# Design review: a nanobody against PqqD

The target is pyrroloquinoline quinone biosynthesis protein PqqD, from candidate phyla bacteria.

Target sequence: MQLNILNKKPKRLWEWREYKKGSLIENGIVLNKTATFIWKLCDGKRSVNQIIREVLKKYNTSEERVKGDVLDWIETLLKEKTIELN

Starting nanobody, numbered sequentially like the target: EVQLQASGGGLVQAGGSLRLSCAASGSVEDIFEMAWYRQSPGKERELVAKSFFGEITYADSVKGRFTISNDAAKNTVDLQMNSLKPEDTAVYYCNAEVVTEADGLGRWREVWGQGTQVTVSS

Predicted complex (target, then binder):
Amino acid sequence: MQLNILNKKPKRLWEWREYKKGSLIENGIVLNKTATFIWKLCDGKRSVNQIIREVLKKYNTSEERVKGDVLDWIETLLKEKTIELN
Amino acid sequence: EVQLQASGGGLVQAGGSLRLSCAASGSVEDIFEMAWYRQSPGKERELVAKSFFGEITYADSVKGRFTISNDAAKNTVDLQMNSLKPEDTAVYYCNAEVVTEADGLGRWREVWGQGTQVTVSS
């Protein structure tokens, strides 16, 4: 995990649709509800650190768990070429 | 592998009725959309009716005459076509958008059935 990722601003690269179990990204990826919340925040304007703070507001769990989960999802979304980092 | 099997096409006189049926089979985690499209010679394929988690959309040209229904337990979608017109003559295609993996990072894709000919004579 690299410190400079926290300051990067992920931006969605694909159209997408929300459905009852999460979201469908038009490149063929399906996200669950938690990943959808993170995905929605990837607007190119929020840093990863700001996304972590938004997730902390929504979920009753530890900062350490949220940070780990958000970073894992950002890495996965990057690997699947669904977002870009600035 | 997910497969769609369409049935129910045929020849009918104007004013008549037909019922098309489409069944999805194979390794399917979820189906979030099932639809019927049609294509007449020389025209683009057009949406006729779709069901997205119970939300139903009809093309204006068939509204009030066609009814889509689905059975989620059997992964089927039917199209009841009433008051048929010669303009409804087309090859009808069943379409689904399916999830093959779920929970976390999954995949979705579009699947098409083979067309079934509907011919409406005047």

All structures and binding outcomes here are computed rather than measured, and may be mistaken.

## 1. Positions 32 and 105

The binder's phenylalanine 32 goes to leucine and leucine 105 to serine. Phe32 rests on target Leu24, and Leu105 on target Ile29, Thr76 and Glu80. The variant underperforms the starting design in silico. It has no reliable pose, perhaps because small, polar serine cannot replace leucine's packing.

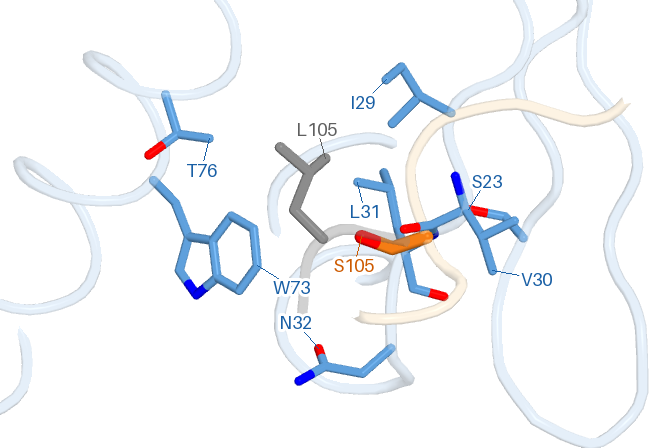
Leucine 105 to serine, overlaid on the earlier pose, with the old side chain gray, the new orange, and target residues including Ile29 and Thr76 blue. Each close-up shows one of several predicted models, with close polar atoms joined by dashes; the text goes by what most predictions agree on, which may be fewer bonds.

## 2. Positions 30 and 32

This variant changes aspartate 30 to phenylalanine and phenylalanine 32 to methionine. Asp30 forms a salt bridge with target Lys21, while Phe32 touches target Leu24. Predicted binding is weaker. The pose is uncertain, and losing the charge pair is a plausible cost.

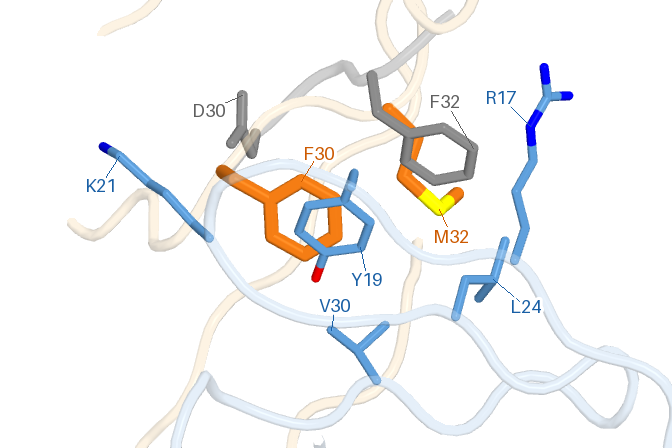
Aspartate 30 to phenylalanine and phenylalanine 32 to methionine, near target Lys21 and Leu24.

## 3. Positions 103, 104 and 106

In CDR3, aspartate 103 goes to lysine, glycine 104 to tyrosine and glycine 106 to aspartate. Only Gly106 has a steady contact, a backbone hydrogen bond with target Val30. The variant underperforms in silico. Its placement is unclear; replacing both glycines may disturb the loop's shape.

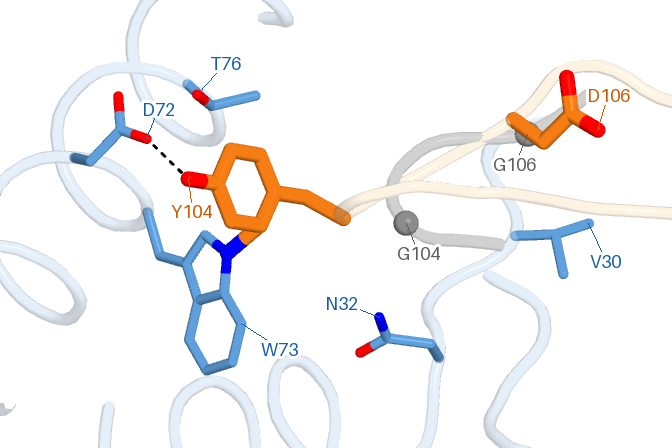
Glycine 104 to tyrosine and glycine 106 to aspartate, with target Val30, Asn32 and Trp73.

## 4. Positions 30 and 106

Aspartate 30 to serine and glycine 106 to arginine alter the partners of target Lys21 and Val30. The variant is predicted to bind more weakly. No dependable pose emerges, but serine lacks the charge for a salt bridge, and arginine may fit poorly beside Val30.

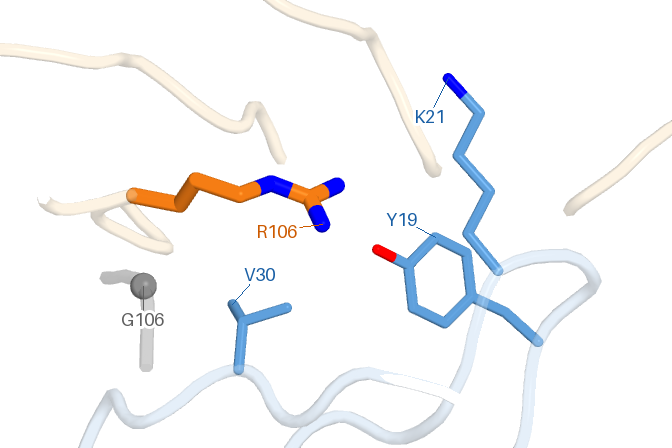
Glycine 106 to arginine, overlaid on the earlier pose, with target Tyr19, Lys21 and Val30.

## 5. Positions 30 and 107

Next come aspartate 30 to glutamate and arginine 107 to asparagine. Asp30 pairs with target Lys21; Arg107 lies against target Ile29 and pairs with Glu80. The variant underperforms in silico, and its contacts are unresolved. Glutamate preserves its position's charge, so suspicion falls more on losing the arginine.

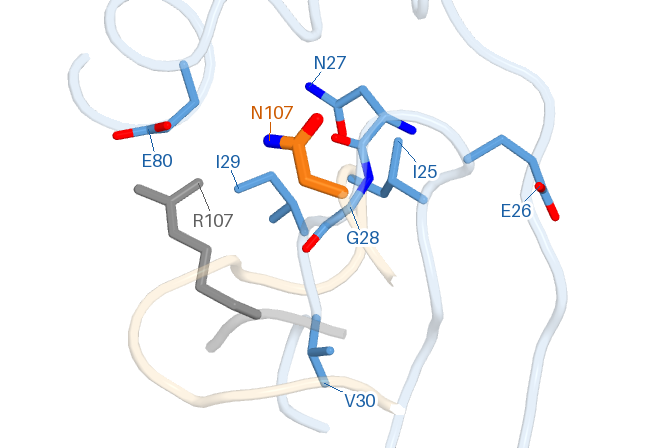
Arginine 107 to asparagine, overlaid on the earlier pose, near target Ile29 and Glu80.

## 6. Positions 52 and 107

The mutations are phenylalanine 52 to tyrosine and arginine 107 to isoleucine. Phe52 grazes target Tyr19, and Arg107 meets target Ile29 and Glu80. Modelled binding weakens, with no settled pose. Isoleucine might still pack, but it cannot form the salt bridge.

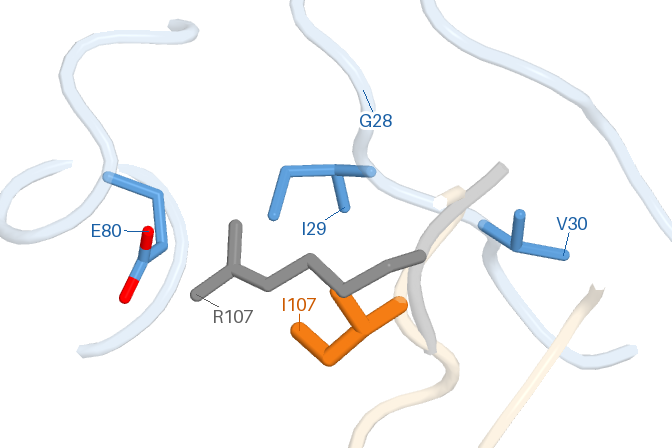
Arginine 107 to isoleucine, beside target Ile29 and Glu80.

## 7. Positions 104 and 108

Glycine 104 to methionine accompanies tryptophan 108 to leucine. Gly104 has no stable contact, whereas Trp108 covers target Leu24, Ile25, Glu26, Gly28, Ile29 and Val30 and hydrogen-bonds to the Ile25 and Gly28 backbones. The variant underperforms in silico and cannot be placed reliably. Leucine lacks the indole's broad face and NH donor, which probably matters.

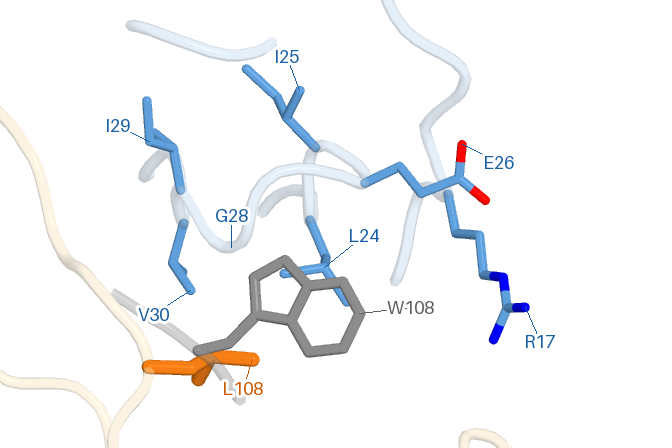
Tryptophan 108 to leucine, among target Leu24, Ile25, Gly28 and Val30.

## 8. Positions 53, 105 and 106

Phenylalanine 53 goes to tryptophan, leucine 105 to histidine and glycine 106 to leucine. On the target, Phe53 touches Tyr19 and Lys20, Leu105 the patch around Ile29, and Gly106 the Val30 backbone. Weaker binding is predicted. The pose is doubtful; histidine may be too polar for leucine's site.

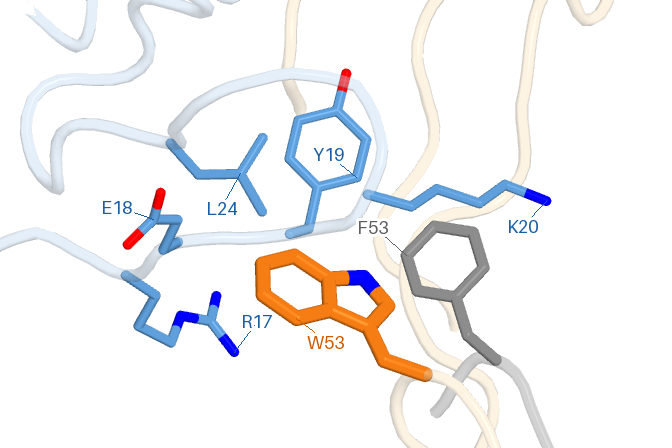
Phenylalanine 53 to tryptophan, overlaid on the earlier pose, near target Tyr19 and Lys20.

## 9. Positions 53 and 103

This variant combines phenylalanine 53 to isoleucine with aspartate 103 to tyrosine. Phe53 leans on target Tyr19 and Lys20, while Asp103 has no regular partner. It underperforms in silico. Without a trustworthy pose, the contacts offer no explanation.

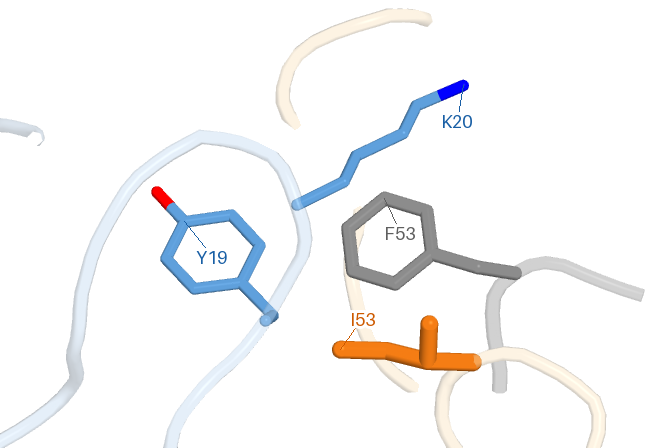
Phenylalanine 53 to isoleucine, beside target Tyr19 and Lys20.

## 10. Positions 104 and 106

Glycine 104 to leucine joins glycine 106 to leucine; only Gly106 engages the target, at the Val30 backbone. Predicted binding is about unchanged, and the starting design remains the best design so far. Although the pose is uncertain, bulk here is apparently not always a penalty.

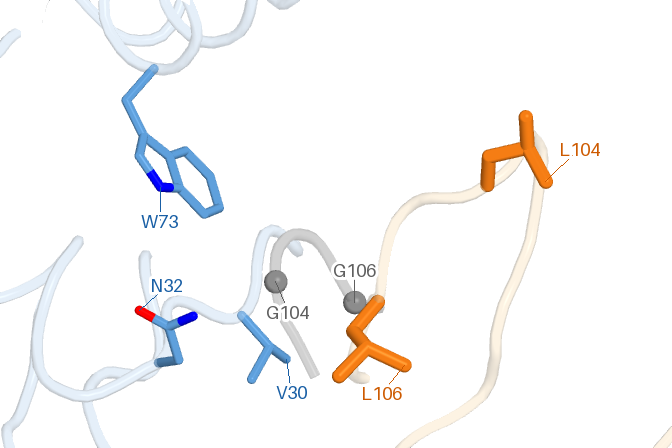
Glycines 104 and 106 to leucine, with target Val30, Asn32 and Trp73.

## 11. Positions 52 and 108

Phenylalanine 52 goes to leucine and tryptophan 108 to serine. Phe52 brushes target Tyr19, and Trp108 spans the target strands carrying Leu24 and Val30. The variant is predicted to bind more weakly. It finds no clear placement, plausibly because serine leaves those strands uncovered.

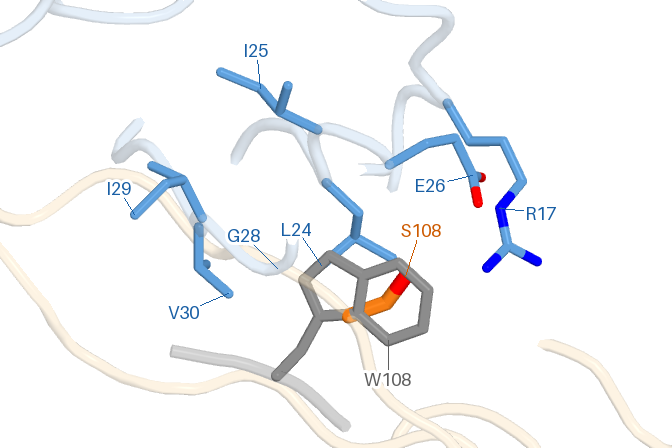
Tryptophan 108 to serine, overlaid on the earlier pose, near target Leu24 and Val30.

## 12. Positions 33, 106 and 108

The mutations are glutamate 33 to glutamine, glycine 106 to tyrosine and tryptophan 108 to alanine. Glu33 pairs with target Arg17, Gly106 bonds to target Val30, and Trp108 covers the strands. In silico, the variant underperforms. Its contacts are unresolved, and losing either the charge or the indole could contribute.

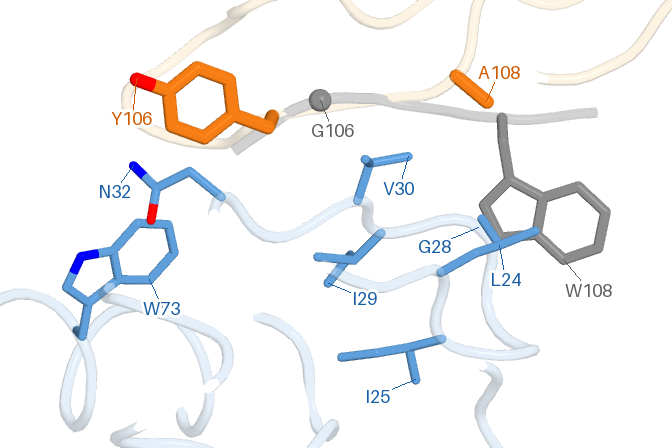
Tryptophan 108 to alanine and glycine 106 to tyrosine, with target Leu24, Val30 and Trp73.

## 13. Positions 32 and 106

Phenylalanine 32 to leucine and glycine 106 to alanine alter the partners of target Leu24 and Val30. The variant is predicted to bind far more tightly and becomes the best design so far.

Leu32 touches target Tyr19 as well as Leu24. Ala106 keeps the backbone hydrogen bond and adds packing against Val30, although binder Trp108 stops packing against target Ile25. Alanine's methyl may fill a small gap and stiffen the loop. Leu32 also appears in variant 1, so it does not guarantee a gain, but neither mutation is tested alone.

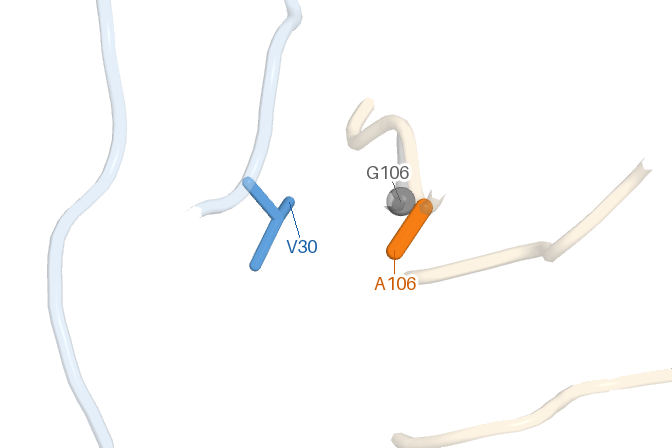
Glycine 106 to alanine, beside target Val30.

## 14. Positions 32 and 107

With Leu32 and Ala106 carried forward, leucine 32 goes to arginine and arginine 107 to lysine. Leu32 contacts target Tyr19 and Leu24, and Arg107 pairs with target Glu80. The variant greatly underperforms the best design so far in silico. No pose is convincing: charge may suit the hydrophobic site poorly, and lysine may not reproduce arginine's geometry.

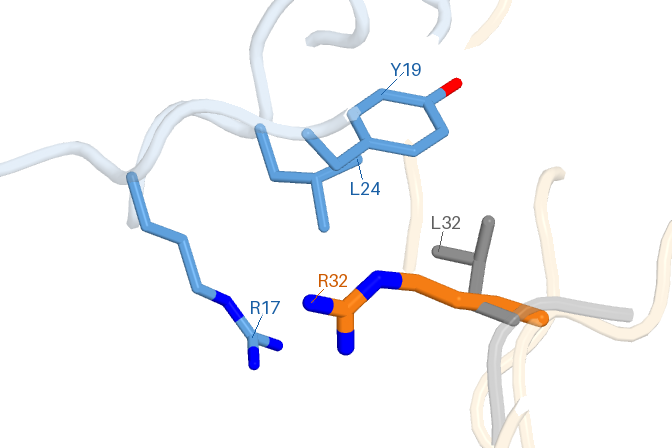
Leucine 32 to arginine, overlaid on the earlier pose, near target Arg17, Tyr19 and Leu24.

## 15. Positions 52, 105 and 107

Phenylalanine 52 goes to tyrosine, leucine 105 to phenylalanine and arginine 107 to aspartate. On the target, Phe52 skims Tyr19, Leu105 meets Ile29, Thr76 and Glu80, and Arg107 pairs with Glu80. Predicted binding is far weaker, with no reliable pose. Aspartate would probably repel Glu80, and the ring may crowd leucine's site.

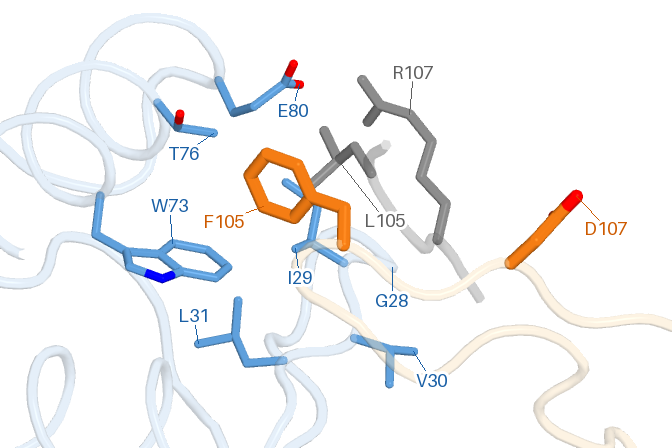
Leucine 105 to phenylalanine and arginine 107 to aspartate, with target Ile29, Thr76 and Glu80.

## 16. Positions 30, 106 and 108

This variant changes aspartate 30 to glutamate, alanine 106 to tyrosine and tryptophan 108 to serine. The old residues engage target Lys21, Val30 and the strand surface, respectively. It underperforms heavily in silico.

Glu30 keeps the salt bridge, and the backbone bonds to target Val30 and Gly28 survive. However, packing at 106 and 108 disappears, along with the hydrogen bond to target Ile25 and binder Leu105's contact with target Thr76. Backbone pairing seems insufficient without side-chain packing.

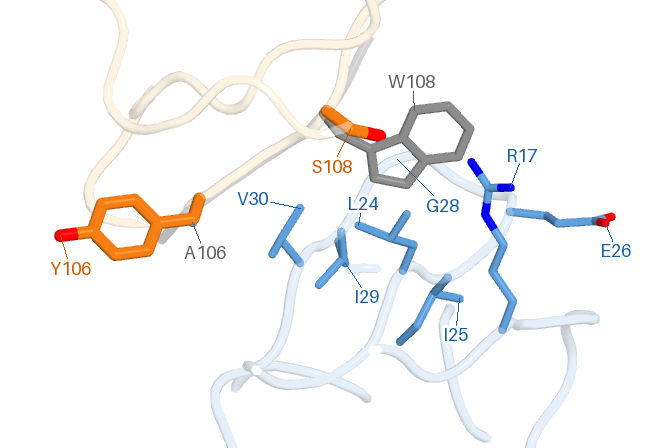
Tryptophan 108 to serine and alanine 106 to tyrosine, with target Leu24, Gly28 and Val30.

## 17. Positions 97 and 109

Glutamate 97 goes to tyrosine and arginine 109 to histidine. Glu97 forms a salt bridge with target Arg17, while Arg109 has no lasting contact. The variant outperforms the best design so far in silico, and both mutations are kept. Neither new residue steadily touches the target, so the contacts do not explain the gain, but this salt bridge appears dispensable.

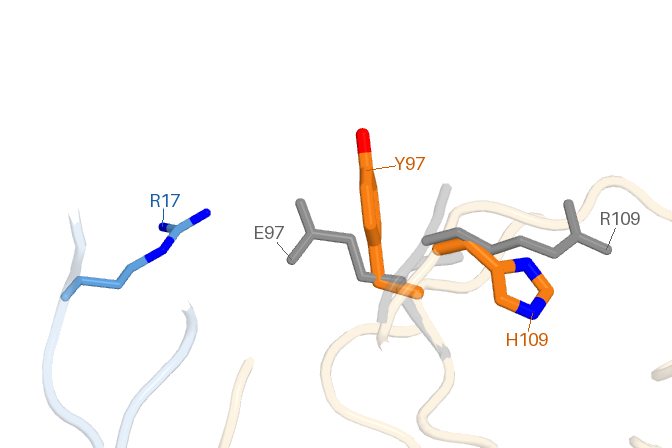
Glutamate 97 to tyrosine and arginine 109 to histidine, with target Arg17.

## 18. Positions 105 and 108

Leucine 105 to methionine accompanies tryptophan 108 to phenylalanine. Leu105 sits against target Ile29, Thr76 and Glu80; Trp108 now covers target Leu24, Ile25, Glu26, Gly28 and Val30. The variant is predicted to bind far more weakly.

The pose shifts, and Met105 retains only Ile29. Phe108 keeps Leu24, Val30 and Gly28, including the Gly28 backbone bond, but loses Glu26 and both the packing and hydrogen bond with Ile25. A smaller ring without an NH fits those losses, though methionine may share responsibility.

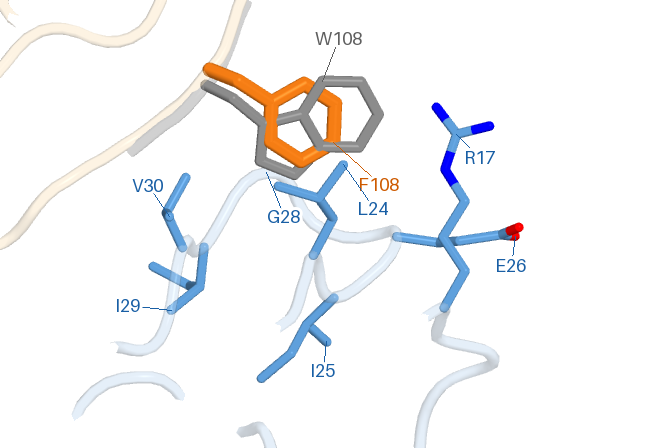
Tryptophan 108 to phenylalanine, among target Leu24, Ile25, Glu26 and Val30.

## 19. Positions 28, 52 and 53

The binder's valine 28 goes to isoleucine, phenylalanine 52 to isoleucine and phenylalanine 53 to proline. Only Phe53 has steady contacts, with target Tyr19 and Lys20. The variant is predicted to bind more tightly, and all three mutations are kept. None of the new residues holds a target contact, so the cause is unclear; proline may help shape CDR2.

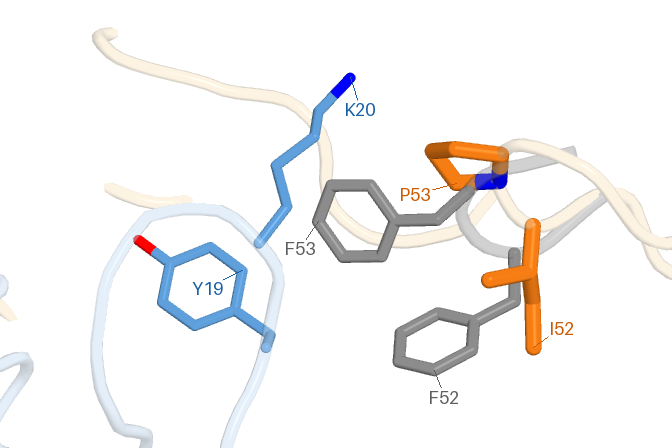
Phenylalanine 53 to proline and phenylalanine 52 to isoleucine, with target Tyr19 and Lys20.

## What the predictions favor

Variant 19 is the best overall, carrying Ile28, Leu32, Ile52, Pro53, Tyr97, Ala106 and His109. It far outperforms the starting design in silico and has a confidently modelled interface.

Final sequence: EVQLQASGGGLVQAGGSLRLSCAASGSIEDILEMAWYRQSPGKERELVAKSIPGEITYADSVKGRFTISNDAAKNTVDLQMNSLKPEDTAVYYCNAYVVTEADGLARWHEVWGQGTQVTVSS

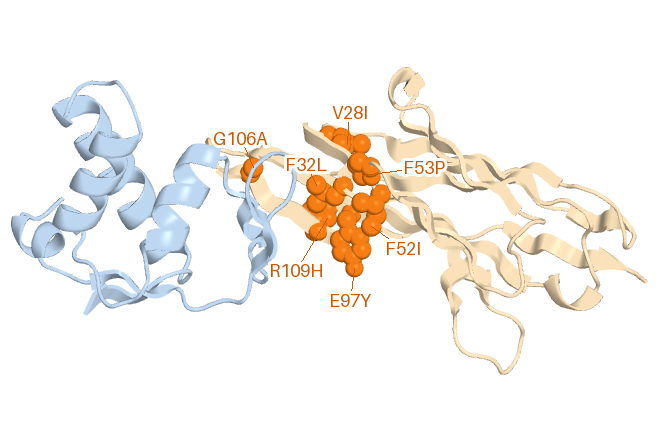
The final complex, with the target pale blue, the binder pale orange and side chains that differ from the start as orange spheres.

The predictions favor a CDR3 that pairs its backbone with target Gly28 and Val30 and packs closely around them. That means tryptophan at 108, to cover the strands and bond to target Ile25, and alanine at 106, against Val30. It also means leucine at 105, against target Ile29 and Thr76, and arginine at 107, opposite target Glu80. Binder Val99, never varied, also touches Val30. In CDR1, they favor an acidic residue at 30 for target Lys21 and leucine at 32 for target Tyr19 and Leu24. Direct contacts from binder positions 52, 53 and 97 appear optional.

Because every variant combines mutations, these preferences are inferences. The predictions argue against shrinking Trp108, replacing Leu105 or Arg107 even with similar residues, removing the acid at 30, or putting a positive charge at 32.